# Designing a Minibinder for an SRPBCC Family Protein

The target is an SRPBCC family protein from Planotetraspora.

Target sequence: MRYEWGEYAFDGAVTVECPSADVLRWLVMPDLMSRWIAGLEAVTLIDSQPDVVGAHTRLDYGGGARSPGTFHGEVVELSDQILIRCYRPAFAQDKYERTVRYDLRAIGAATALRCSVQTRLLGVPAVLRRLPQRNEQVHLNRSLERLRSLAGGRQQLPLLRRIRDSGLQAQPL

Starting binder sequence: MTRKEQLLEEARRLADEALENGKIAPHVSFMLRFRFVIPAQSDSPHVNDDIEEAIEALKEVARQ

Predicted complex (target, then binder):
């Protein structure tokens, strides 16, 4: 009773210059996900196919075993137009839930992609619940822009790699 | 060390103290990592203000 869920939500959108089936592949395949999601060190598929409901992945943002950088994700909905994953941290699965929804709409040869994120947490002190989510919004927008560039065939990998190599180890506290 | 780096280090220290002293739960500390301390890569003019706001909120948590 005294435990209430705090909810935090934000979204972003991009238009990707490729068919929606190709965009969906970038969203579900572990080795492609690691290329566009900013700060992500590794994606590991656990005992499943990547493109089915029930697909289970482990996402490592770094920072060790008890680090907030490790999530377990499960695909809970998948179609040509929708992908929904539910993420939970390895150590607090019943107190933290993050739902990520992708909506894909074909526009000629391109795809309108929207990503909606909702995070639910138990027991967040009130003063912390009111802090702005601007940094998560920036992280989402940066990741979506990477996806747009990579999937749309506008290669930035040499430049992005060169710019980011020196900063990768400074991301998490 | 830049001002942003100094603020991030202070926010991390306060969050670690709050966790160690039982003022926040581990999953709350985890949320703070993604919400307030991963922005080191941002050049947004709001970043320092946001980190300072988080620092003040963490100081308030420590007093509770």
């Amino acid at each position: 009773m005294r435990y209430e869920w705090g909810e935090y939500a934000f979204d972003g959108a991009v238009t990707v210059e490729c068919p929606s089936a190709d965009v969906l592949r970038w969203l579900v395949m572990p080795d492609l996900m690691s290329r566009w999601i900013a700060g992500l060190e590794a994606v590991t598929l656990i005992d499943s196919q990547p493109d089915v409901v029930g697909a289970h992945t482990r996402l490592d943002y770094g920072g060790g075993a008890r680090s907030p950088g490790t999530f377990h994700g499960e695909v809970v909905e998948l179609s040509d137009q929708i992908l929904i994953r539910c993420y939970r941290p390895a150590f607090a699965q019943d107190k933290y839930e993050r739902t990520v929804r992708y909506d894909l709409r074909a526009i000629g040869a391109a795809t309108a992609l929207r990503c909606s994120v909702q995070t639910r947490l138990l027991g967040v002190p009130a003063v912390l619940r009111r802090l702005p989510q601007r940094n998560e919004q920036v992280h989402l927008n940066r990741s979506l822009e990477r996806l747009r560039s990579l999937a749309g065939g506008r290669q930035q990998l040499p430049l992005l790699r060169r710019i980011r190599d020196s900063g990768l180890q400074a991301q998490p506290l | 060390m830049t001002r942003k780096e100094q603020l991030l280090e202070e926010a991390r220290r306060l969050a670690d103290e709050a966790l160690e002293n039982g003022k926040i739960a581990p999953h709350v500390s985890f949320m703070l990592r993604f919400r307030f301390v991963i922005p080191a890569q941002s050049d947004s003019p709001h970043v320092n203000d946001d980190i300072e706001e988080a620092i003040e909120a963490l100081k308030e948590v420590a007093r509770q």

All structures and outcomes here are computed rather than measured, so every statement about binding is a prediction drawn from a modeled interface.

## Helix 2 and helix 3 contacts

The first round tests V28Y, which is predicted to impair binding severely. In the starting binder, Val28 of helix 2 rests against the target's Val124. With tyrosine there, the model finds no reliable bound arrangement, perhaps because a site suited to a small branched side chain cannot hold a large ring. The starting sequence remains the working design.

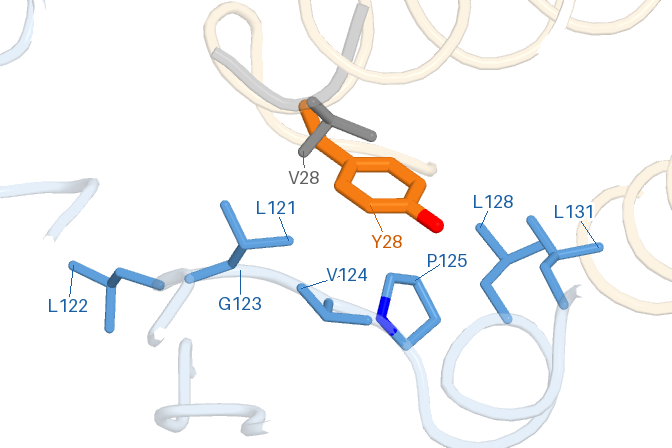
V28Y near the target's Val124, Pro125 and Leu128, with the old side chain in gray, the new one in orange and target residues in blue. Only one of the repeated predictions is pictured each time, with dashes for its possible hydrogen bonds; a bond that most other predictions lack is treated as absent in the text.

Next comes D50N + A57M, and predicted binding again suffers badly. Both positions lie in the binder's helix 3: Asp50 touches the target's Pro132 and forms a salt bridge with Arg134, while Ala57 fits against Val127 and Leu131. Asparagine removes the charge and methionine adds bulk. Either could explain why the complex no longer models convincingly, and both are dropped.

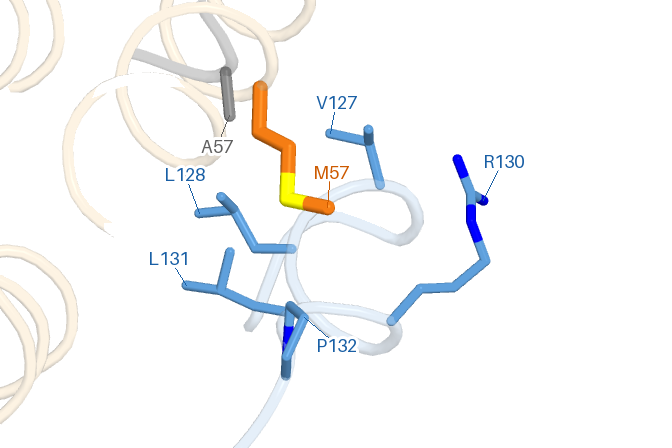
A57M beside the target's Val127, Leu128 and Leu131.

The pair H27V + F36Y is also predicted to impair binding sharply. The binder's His27, in helix 2, lies against the target's Ala92 and Lys95 and hydrogen bonds to the backbone of Leu122, which a valine side chain cannot do. Further along the helix, Phe36 contacts the target's Leu131, and tyrosine would bring a hydroxyl toward that nonpolar residue. No dependable pose emerges to tell the two effects apart, and neither swap is kept.

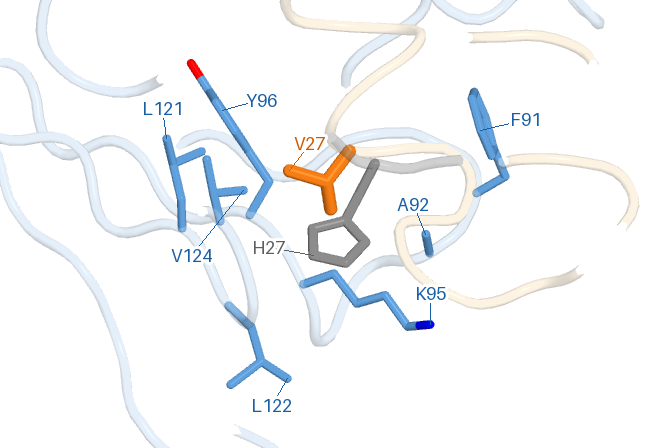
H27V among the target's Ala92, Lys95 and Leu122.

Tested alone, H27Y is predicted to impair binding. Locally it looks attractive: tyrosine keeps the histidine's contacts, packs against the target's Leu122 and adds a hydrogen bond to the Lys95 backbone. However, the binder shifts. Its Arg35 loses a hydrogen bond to the backbone of the target's Leu131 and approaches the like-charged Arg98. The larger ring seems to gain its contacts at the expense of the wider fit, so His27 stays.

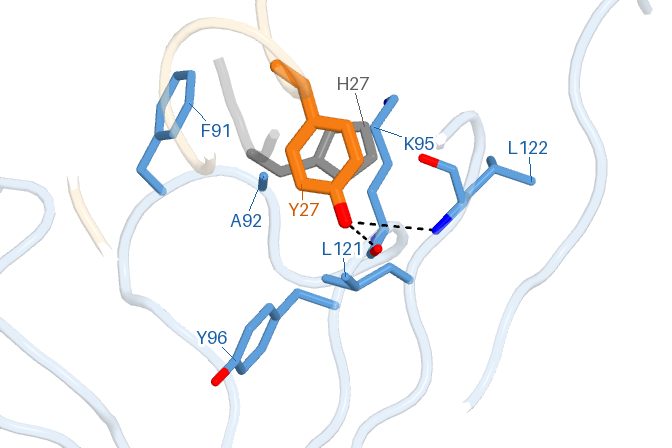
H27Y with the target's Ala92, Lys95 and Leu122.

With H27F, the predicted loss of binding is large, and the binder's placement becomes uncertain. Phenylalanine offers a ring but cannot hydrogen bond to the target's Leu122 backbone. Together with the tyrosine result, this suggests that the site favors a side chain that is both polar and compact. The working design keeps histidine.

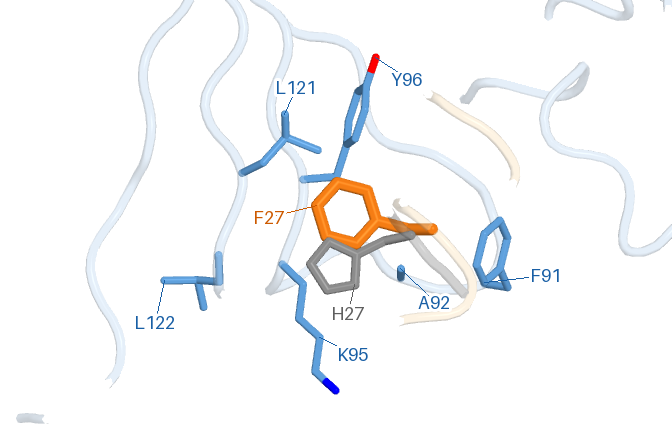
H27F, laid onto the earlier design's pose, near the target's Ala92, Lys95 and Leu122.

Reversing a charge with D50R is predicted to impair binding. Arginine still touches the target's Pro132, but the salt bridge to Arg134 is gone. The binder moves, separating its Phe34, Pro39 and His46 from the target's Phe71, Asn135 and Arg134, respectively. An acid appears to be the better partner for this positively charged spot, and Asp50 is retained.

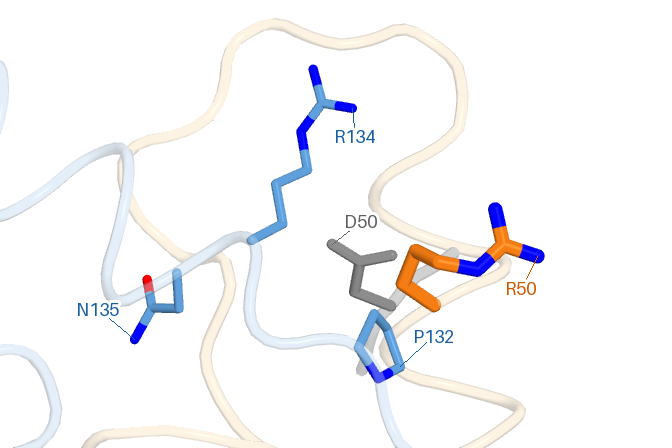
D50R alongside the target's Pro132, Arg134 and Asn135.

## Around the target's Leu128 and Leu131

The swap I24E is predicted to impair binding greatly. Ile24, in a binder loop, only grazes the target's Pro125 and Leu128, yet the glutamate variant yields no trustworthy complex. So light a contact hardly explains the result. A charge may be costly beside this nonpolar patch, or isoleucine may support the binder's own fold. The swap is discarded.

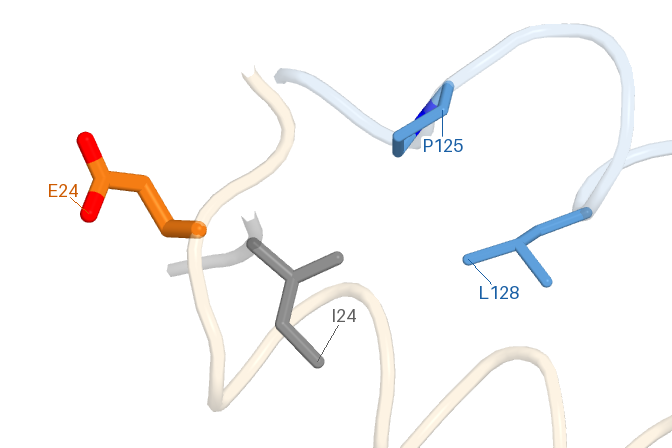
I24E, superimposed on the earlier design's pose, near the target's Pro125 and Leu128.

In helix 3, A54R is predicted to impair binding. Like the alanine, arginine contacts the target's Leu131, and it adds a hydrogen bond to the Pro132 backbone. But the binder repositions: its Ala57 leaves the target's Val127, its Arg35 loses the bond to Leu131, and its Arg12 comes near the target's similarly charged Arg66. A small residue probably lets this helix sit better, so Ala54 remains.

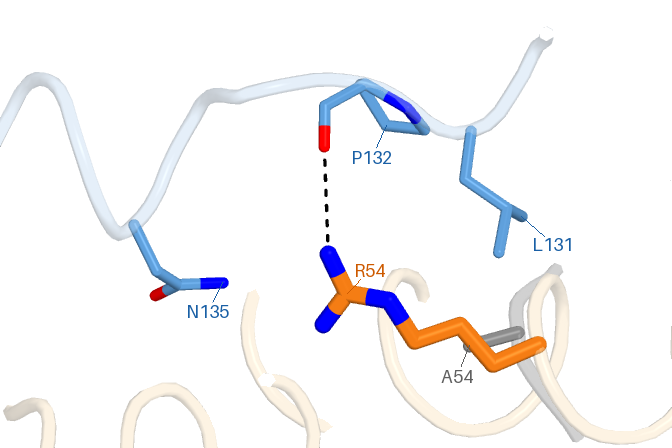
A54R next to the target's Leu131, Pro132 and Asn135.

For R12L + L58W, the prediction is also impaired binding. In helix 1, Arg12 has no stable target contact, and leucine merely brushes the target's Arg66. In helix 3, tryptophan takes over Leu58's contact with the target's Leu128. As the pose changes, the binder's Met31 gains the target's Phe71, Pro89 and Tyr96, while its Phe30 and Phe34 lose Phe71. Tryptophan's bulk is a plausible cause, though the pair cannot establish that. Neither swap carries forward.

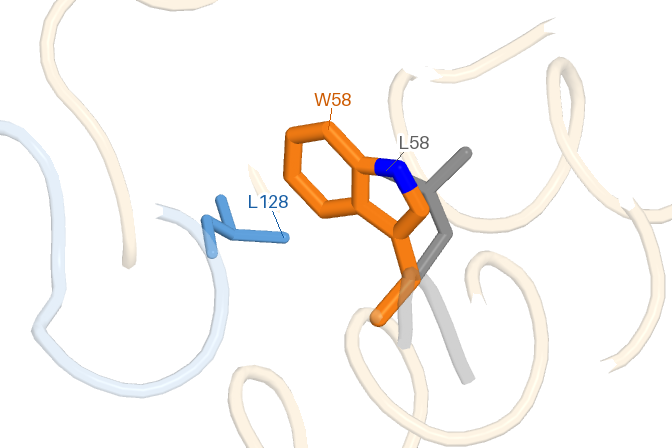
L58W against the target's Leu128.

## Near the target's Arg134, Leu131 and Arg66

Predicted binding is essentially unchanged by H46D. Histidine and aspartate at this helix 3 position both lie against the target's Arg134, and the new acid forms no salt bridge. Placing opposite charges near each other evidently does not guarantee a gain, and the working design keeps His46.

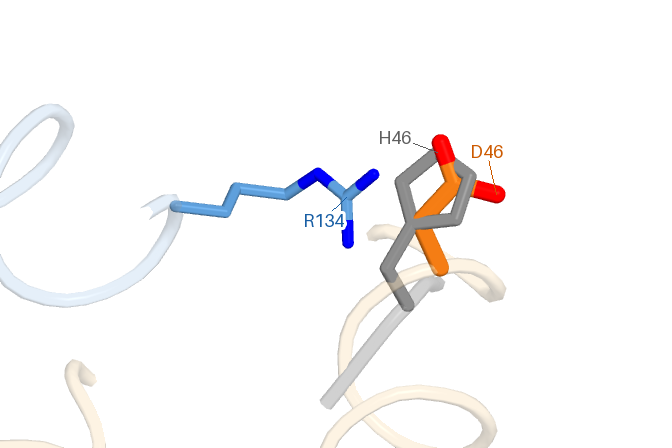
H46D beside the target's Arg134.

Likewise, F36M is predicted to leave binding about where it was. Methionine gives up the phenylalanine's contact with the target's Leu131, while the binder's Phe34 and Val37 pick up the target's Pro68 and Arg66. These changes may offset each other, and the ring at position 36 seems dispensable. With no advantage, the swap is not adopted.

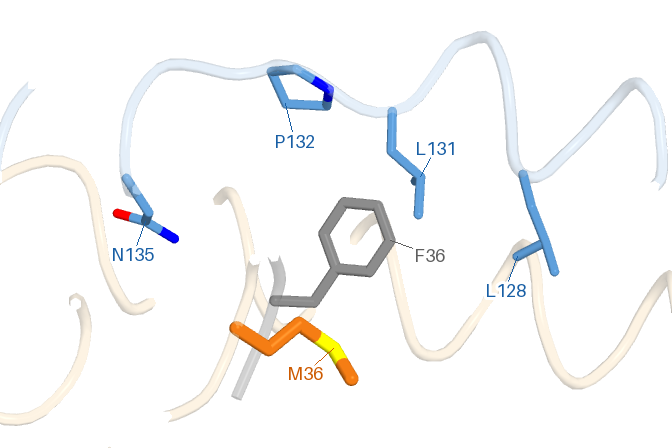
F36M near the target's Leu128, Leu131 and Pro132.

The following round tries R12Y, which is predicted to improve binding. Where the binder's arginine had no lasting partner, tyrosine packs against the target's Arg66. Aromatic rings pair well with arginine side chains, and the swap also removes a potentially repulsive charge. In helix 2, Arg33 gains a hydrogen bond to the backbone of the target's Ala65, and Phe34 gains contact with Pro68 and Arg98. Tyr12 joins the working design.

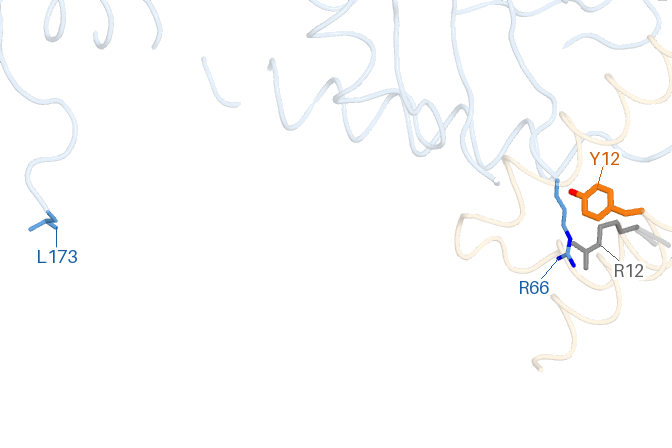
R12Y with the target's Arg66 and Leu173.

## The target's Asn135 to Arg142, and binder position 27

On this new background, D43E makes little difference to predicted binding. Asp43, in a binder loop, only just reaches the target's Arg142, whereas the longer glutamate packs against it and forms a salt bridge. Meanwhile, the binder's Val37 loses the target's Arg66, and its Ser44 loses a hydrogen bond to Asn135. The gain and losses may cancel, and Asp43 stays.

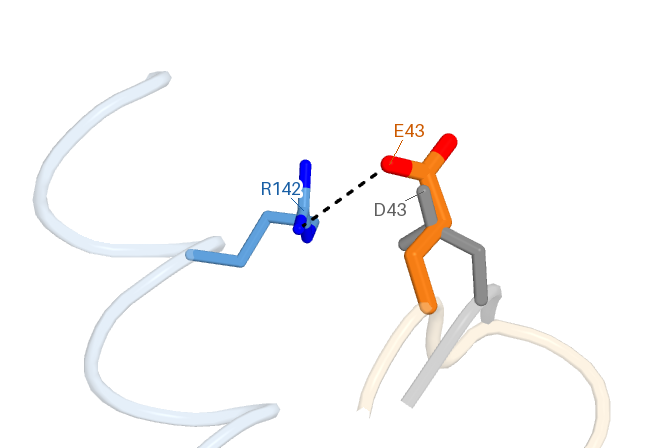
D43E facing the target's Arg142.

Together, S29L + P39L are predicted to improve binding. Both lie in helix 2. Position 29 makes no persistent target contact as serine or leucine, while Leu39 keeps the proline's contact with the target's Asn135 but not with Glu136. Elsewhere, the binder's Phe30 gains the target's Thr70, and its Arg33 gains packing on Arg66 and a hydrogen bond to the Ser67 backbone, although His27 and Arg35 lose some contacts.

Leucine favors a helix more than serine or proline does, so a steadier helix 2 is a reasonable explanation. Neither swap can be credited alone, and both enter the working design.

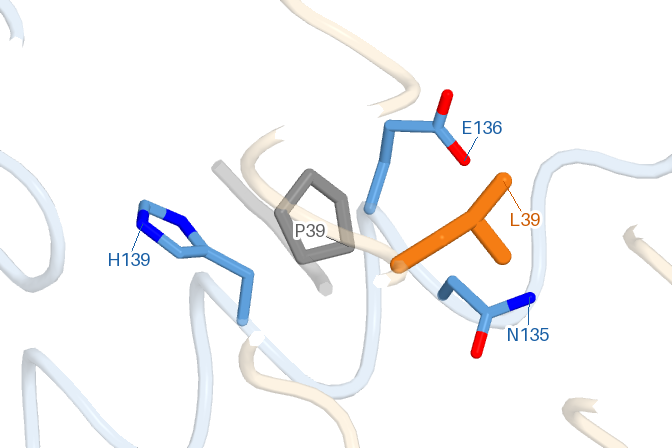
P39L beside the target's Asn135, Glu136 and His139.

The combination L39Q + E60K is predicted to have no appreciable effect on binding. Glutamine preserves the contact with the target's Asn135, while lysine in helix 3 largely lets go of the target's Val127, which Glu60 touched. The binder's Arg35 trades packing on the target's Glu136 for Leu131. Glutamine also suits helices, so the result fits the idea that position 39 matters for backbone shape more than for nonpolar contact. The working design is unchanged.

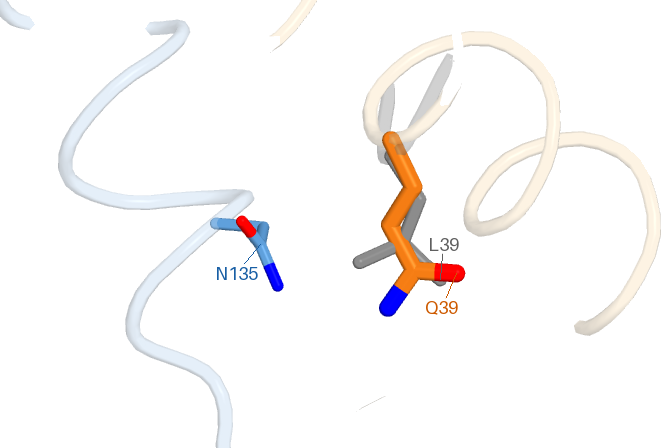
L39Q next to the target's Asn135.

Pairing H27Y + I38A is predicted to impair binding. This time Tyr27 packs against the target's Ala92, Lys95 and Leu122 without the histidine's hydrogen bond. Shortening the binder's Ile38 in helix 2 keeps contact with the target's Asn135 and Glu136 but gives up His139. Tyrosine was unfavorable on its own earlier, so the alanine's share of the loss is unknown. Both swaps are set aside.

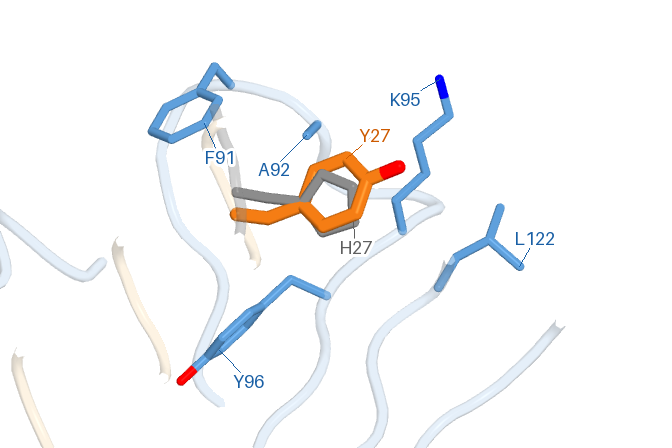
H27Y among the target's Phe91, Ala92, Lys95 and Leu122.

## The resulting interface

The best design overall carries R12Y + S29L + P39L. It is predicted to bind far better than the starting binder, and its interface is modeled with confidence.

Final binder sequence: MTRKEQLLEEAYRLADEALENGKIAPHVLFMLRFRFVILAQSDSPHVNDDIEEAIEALKEVARQ

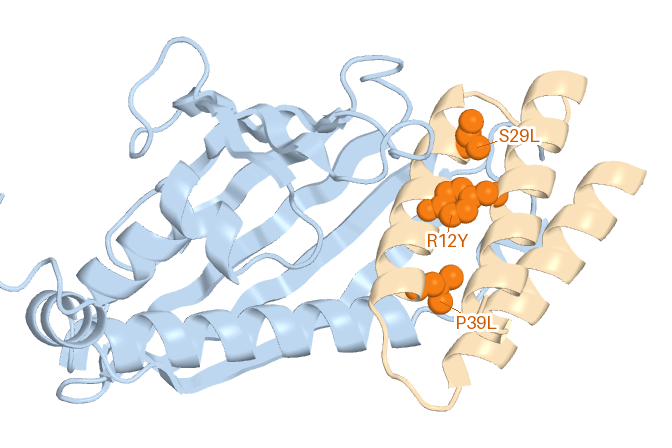
The whole final complex, with the target in pale blue, the binder in pale orange and side chains that differ from the start as orange spheres.

## What this target wants from a binder

The predictions favor a largely nonpolar face on helix 2. The binder's Phe30, Met31 and Phe34 cover a patch that includes the target's Pro68, Phe71 and Tyr96, although none was swapped to test its importance. Beside them, the models prefer histidine at position 27, bonded to the target's Leu122 backbone, and a small nonpolar residue at position 28. Helix-forming residues at positions 29 and 39 are favored as a pair.

Along the target's Val127, Leu128 and Leu131, the favored design keeps modest nonpolar side chains: Ala54, Ala57 and Leu58, with Ile24 nearby. The evidence for positions 57 and 58 comes only from paired swaps. The target's arginines are best met by an acid at binder position 50, facing Arg134, and by tyrosine at position 12, against Arg66. Binder positions 36, 43 and 46 tolerate the single swaps Met, Glu and Asp, respectively, without a predicted gain.

The predictions argue against larger rings at positions 27 and 28, glutamate at 24 and arginine at 50 or 54. They also discourage judging a swap by its new contacts alone, since an added hydrogen bond can come with a shift that costs contacts across the rest of the interface.